Substitutions in a minibinder against a Deinococcus CbrC family protein

The target is a CbrC family protein from Deinococcus, possibly a single domain of it. The site is largely made of loops and mixes hydrophobic and acidic side chains, with a helical stretch alongside. The binder has 67 residues. All structures and binding changes here are computed by modelling each variant, and none is measured.

Target sequence: MTDPLPDFRYYADPYGDRTIIEEDITCRVCGAQRAWKYDGVLYAADELDAICPWCVANGHAAEKFDGCFQDVMFPEAASEESVLWVLMRTPSVASWNPFEWPEHCGECCRYIGDLRNHRHPGYIESASVQTDLFEISRKTGLTRDEVLSWADTGSIYLRLFQCVQCGTYRVILDLD

Starting binder sequence: MSELFKLVVEAIAKILGLDEKTVEEGLEDLEKDDPELYDEIMSRAEYYGQLPADQVFKFKGYLKRKQ

Here is the predicted structure of the unmutated complex.
Amino acid sequence: MTDPLPDFRYYADPYGDRTIIEEDITCRVCGAQRAWKYDGVLYAADELDAICPWCVANGHAAEKFDGCFQDVMFPEAASEESVLWVLMRTPSVASWNPFEWPEHCGECCRYIGDLRNHRHPGYIESASVQTDLFEISRKTGLTRDEVLSWADTGSIYLRLFQCVQCGTYRVILDLD
Amino acid sequence: MSELFKLVVEAIAKILGLDEKTVEEGLEDLEKDDPELYDEIMSRAEYYGQLPADQVFKFKGYLKRKQ
């Protein structure tokens, strides 16, 4: 019988995104034999391989190597506790450049995935996503339809997040 | 003290749980010991208007090596 796979408060599906993959390892953090490997980034002085997802979730990997899993910024309103959880206990979100991790209700939002893979009307038509898309349209000079079209082709990345308290969706632009 | 330097001090102190004076002294030492890392930290903070978390943990690594 094996330990259940960890869930992550601020990352909905790192398994589907292959940030955590099935691979037999001896974890360099805890020494356990595991069938799962963290395949994302750990920002630390030393480059180390063979980290299990349990040591990501409990914060031991980040602590052992004095590192963090994200190269992002945080809005002032985000609680210190949620910021540290995103940095120390959350698999890395693939990004081209540092972005500002979204906040809602005083807490960091949960990363859902690439918006082009989550085009269900419940995401796109929500008022908060439309507001974020309007701001992205304003900043880029693209129309809303152009923003979505460029995201569909992979020319830009739109990252979908959700407030863990009220369920409000947020969308963040990641440009190359 | 410049506004950029103060921004960087405050960001590092908040994330690492250090007092600002300790961070200030560490940054002053970093400028002497590793001016390339110092310039990188200041440049990225200026470009983004905030200090990305990776830069905070590069500074933490320096502090540990210095100790």

In the starting model, the binder's third helix and the following loop meet target M73 and P98, with a salt bridge from binder R44 to target D71 and a hydrogen bond from binder Q50 to target E100. The fourth helix lies along the target loop beginning at D66, and the first helix reaches target L87. Each round is compared with the parent, the best design up to that point.

The first round makes Y48->R in the binder's third helix, where the tyrosine packs on target M73 and P98. The substitution is computed to be strongly unfavorable. The model cannot place the variant with confidence, probably because a flexible, charged arginine is a poor substitute for a ring against methionine and proline.

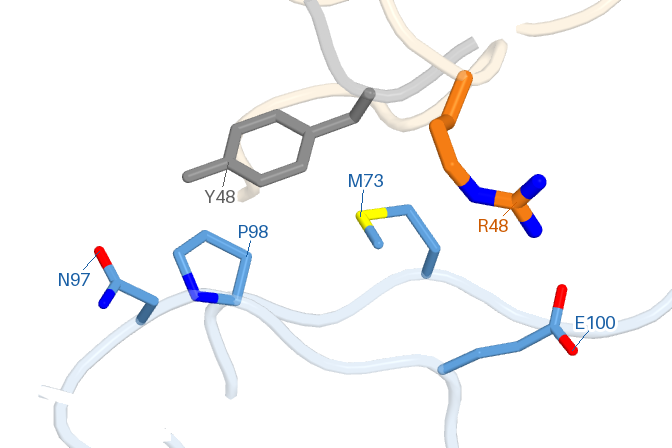
Y48->R overlaid on the parent's pose near target M73 and P98, with the old side chain gray, the new one orange and target residues blue. Each close-up shows one of several predicted models, with close polar atoms joined by dashes; the discussion ignores those that don't recur across predictions.

Round two pairs L51->I with F57->Y. The loop leucine only grazes target M73, while the phenylalanine, in the fourth helix, rests on target G67, C68 and M88. The pair comes out behind in the prediction, with no reliable pose. Burying a hydroxyl could be costly, as could branching near the loop's backbone, but the effects cannot be separated.

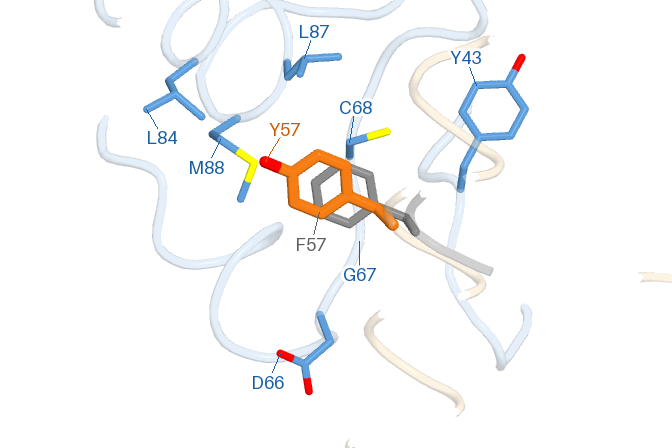
F57->Y near target G67, C68 and M88.

Next come A53->L and D54->V, at the start of the fourth helix. The alanine makes a backbone-to-backbone hydrogen bond with target V72 and packs on L87. The aspartate lies against target Y43 and D71, with a backbone hydrogen bond to the latter and their negative charges close together. The combination is predicted to destabilize the complex severely, and its placement is uncertain. Leucine may be too large where the backbones meet, though valine could also be responsible.

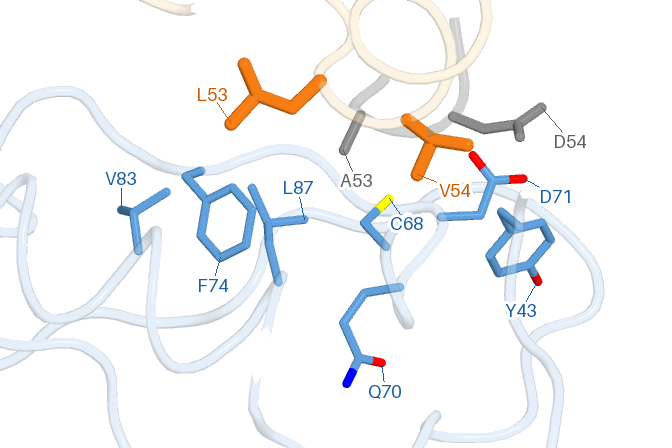
A53->L and D54->V near target Y43, D71 and L87.

Round four makes T22->E in the second helix, where the threonine has no consistent contact with the target. This is expected to help, and the variant becomes the parent. The glutamate makes no steady contact either, so the interface does not explain the gain. Glutamate suits helices better than threonine does, and might steady the binder's fold.

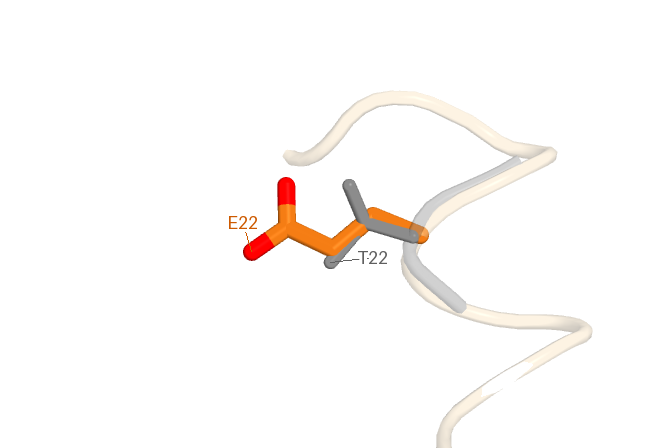
T22->E, with no target residue close enough to be drawn.

Round five combines Y48->W with L51->N, replacing the ring on target M73 and P98 and the leucine that brushes M73. The variant falls far behind in the prediction and has no dependable pose. Tryptophan may not fit the tyrosine's space, or the loop may need a hydrophobic residue at 51.

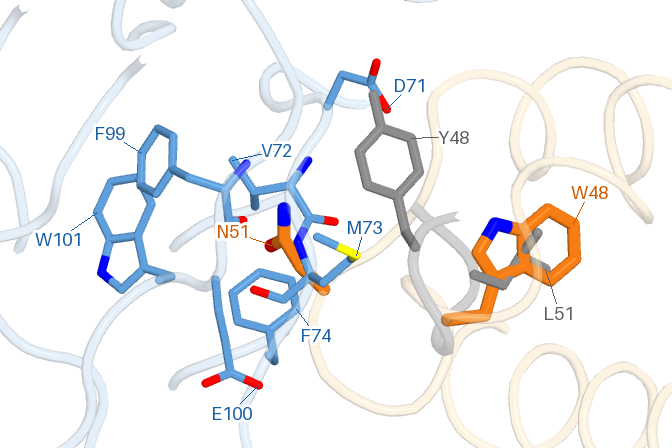
Y48->W and L51->N overlaid on the parent's pose near target M73, F74 and E100.

In round six, A53->Q changes the alanine against target V72 and L87, and K64->W replaces a fourth-helix lysine that packs on target D66 and forms a salt bridge with it. Together they are expected to hurt badly. No trustworthy pose emerges. Tryptophan cannot keep the salt bridge, and glutamine, like leucine earlier, may crowd position 53.

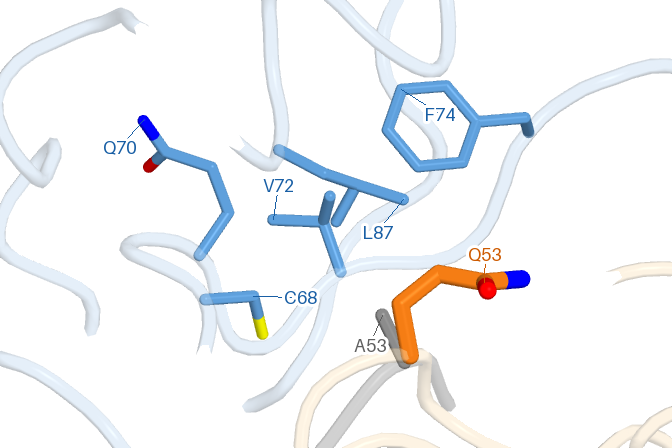
A53->Q near target V72, F74 and L87.

Round seven tries I15->V, at the first-helix residue packing on target L87, together with K64->R, at the lysine paired with target D66. The pair is computed to be highly unfavorable, and the docking is uncertain. Valine has less reach, while arginine keeps the charge but changes its geometry. This round alone cannot say which matters.

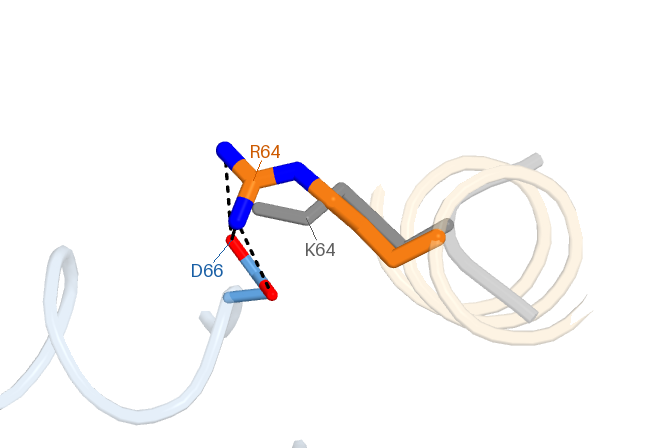
K64->R beside target D66.

Y48->F and K60->R follow. The tyrosine sits on target M73 and P98, and this lysine, also in the fourth helix, forms a salt bridge with target D66. The prediction puts the variant far behind, without a settled pose. Every replacement for Y48 so far accompanies a large loss, suggesting a need for both its shape and its hydroxyl, although only arginine was tested alone.

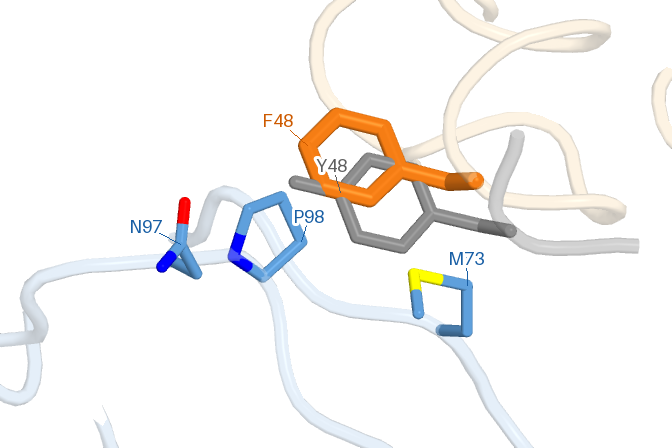
Y48->F near target M73, N97 and P98.

Round nine makes P52->Y, at the loop proline that packs on target M73 and P98. It is predicted to be sharply destabilizing, and the model finds no convincing arrangement. Proline probably offers a compact contact while shaping the turn into the fourth helix, and tyrosine is both bulkier and less constrained.

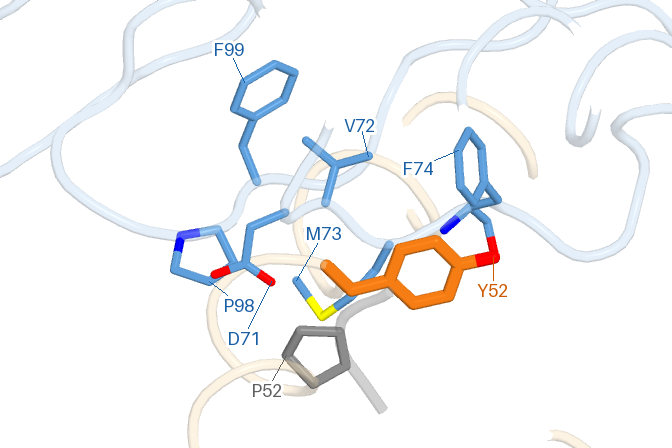
P52->Y overlaid on the parent's pose near target M73 and P98.

Round ten replaces two lysines with K14->L and K60->Y. The former, in the first helix, lightly touches target E76 and E80, and the latter pairs with target D66. This is expected to hurt a great deal, and the pose is unresolved. Both substitutions remove positive charge facing acidic residues, a plausible cost that cannot be divided between them.

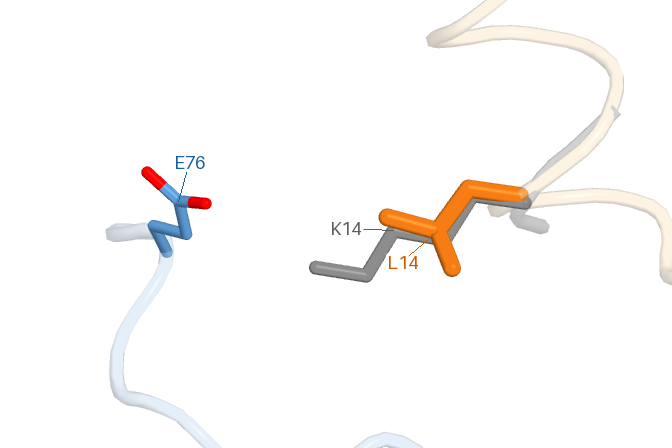
K14->L overlaid on the parent's pose beside target E76.

In round eleven, I15->Y alters the contact with target L87, and P52->I the contact with target M73 and P98. The result is computed to be very unfavorable, with no secure placement. Isoleucine lacks proline's backbone restraint, which fits the earlier loss at 52, but tyrosine at 15 may also fit poorly.

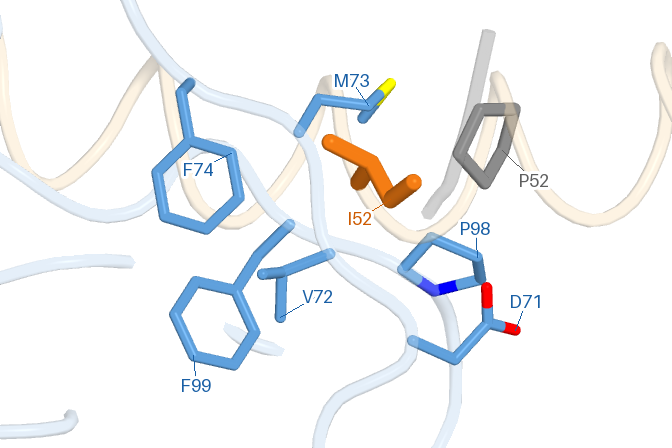
P52->I overlaid on the parent's pose near target M73 and P98.

Round twelve makes K14->A alone, at the lysine skimming target E76 and E80. It comes out far behind in the prediction, and the variant cannot be docked reliably. Such light contacts hardly explain so large a loss, though attraction to the glutamates may act at a distance.

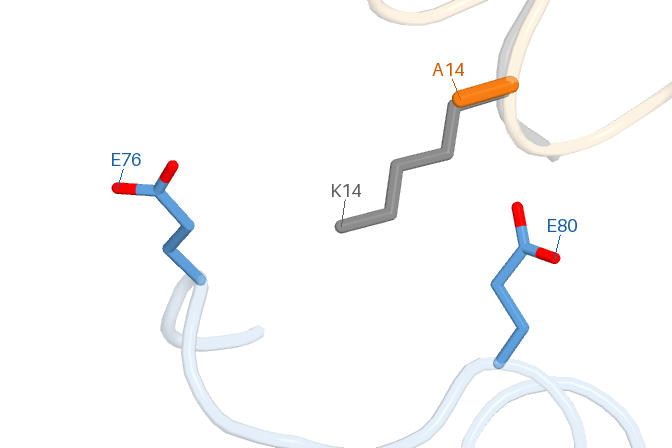
K14->A near target E76 and E80.

Round thirteen tests I15->V by itself, at the isoleucine against target L87. The complex is predicted to be greatly destabilized, with its pose in doubt. Valine alone thus suffices for a loss like that of round seven, leaving the effect of K64->R unknown. With tyrosine also in a losing variant, the position seems to need isoleucine's particular size and shape.

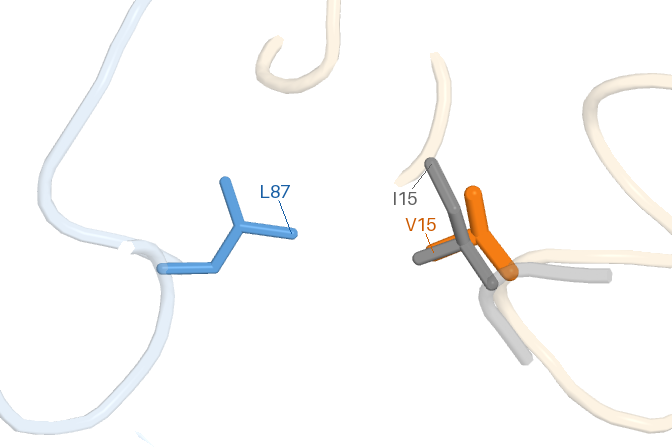
I15->V beside target L87.

Round fourteen makes D54->P, at the aspartate that lies on target Y43 and D71 and shares the latter's charge. This is computed to be strongly favorable, and it is carried forward. The proline packs on target Y43, C68, Q70 and D71. The hydrogen bond to D71 disappears, as does binder Y48's contact with target M73. The likely gain combines relief of repulsion, broader packing and proline's good fit in the first turn of a helix. Valine also removed the charge in round three, but A53->L may have masked any benefit.

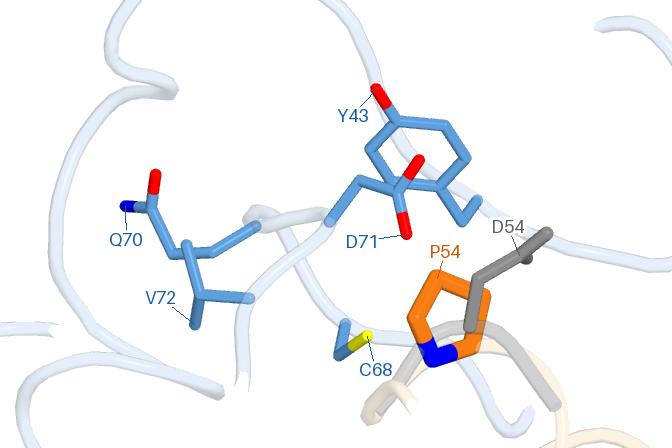
D54->P near target Y43, C68, Q70 and D71.

Round fifteen combines Y47->R in the third helix with G61->V in the fourth, where neither original residue touches the target consistently. The pair is predicted to stabilize the complex, and both enter the parent. V61 now packs on target D66, R47 makes no steady contact, and binder K14 gains a hydrogen bond to the backbone of target A78. The added packing may help, as may extra positive charge on a binder facing an acidic site, but neither substitution is isolated.

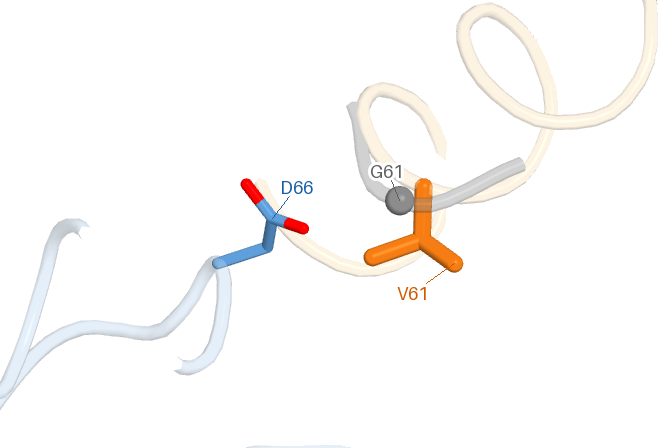
G61->V beside target D66.

Round sixteen makes F57->L, where the ring now rests on target G67, C68, L87 and M88. The substitution is expected to hurt considerably. Leucine keeps only the contact with C68, and binder P54 loses its packing on target Q70. The smaller side chain apparently cannot span the gap between the target's loop and helix.

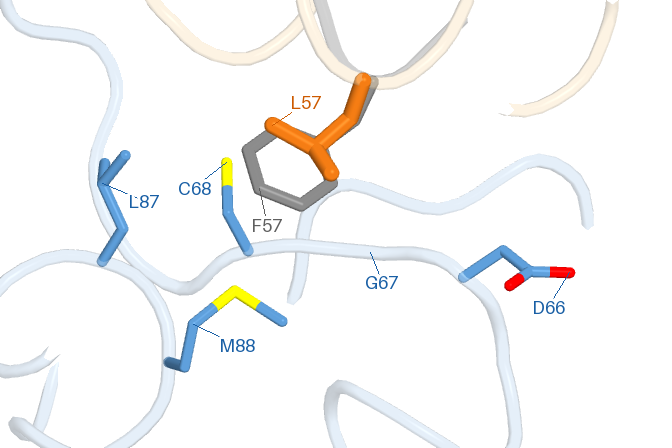
F57->L near target G67, C68, L87 and M88.

The best design is the one from round fifteen, carrying T22->E, Y47->R, D54->P and G61->V. It comes out far ahead of the start in the prediction, and its interface is modelled with confidence.

Final binder sequence: MSELFKLVVEAIAKILGLDEKEVEEGLEDLEKDDPELYDEIMSRAERYGQLPAPQVFKFKVYLKRKQ

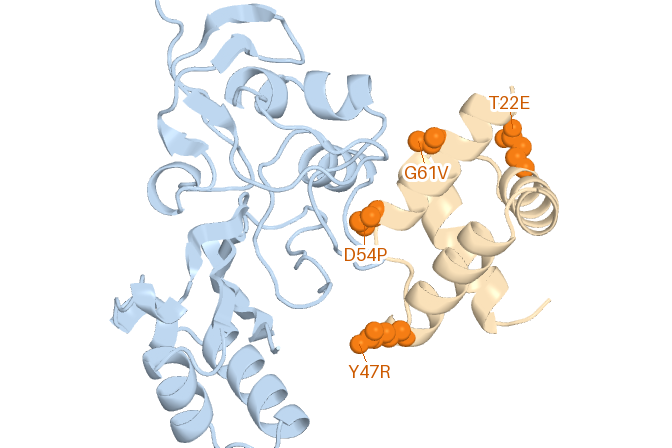
The final complex, with the target pale blue, the binder pale orange and the side chains that differ from the start as orange spheres.

Against this target, the predictions favor a closely fitted hydrophobic core: binder F57 spanning target G67, C68, L87 and M88, I15 on L87, Y48 on P98, and P52 on M73 and P98. Position 53 appears to need a small side chain where its backbone bonds to target V72. At 54, beside target D71, they favor proline over an acidic residue.

Around that core, they favor keeping binder K14 near target E76, A78 and E80, and K64 against target D66, with V61 packing alongside. Binder R44 and Q50 keep their bonds to target D71 and E100 but were never varied. The changes to avoid are shrinking I15 or F57, replacing Y48 or P52, and removing the charge at K14. Enlarging A53 or altering K60 or K64 also looks risky, though that evidence comes only from paired substitutions.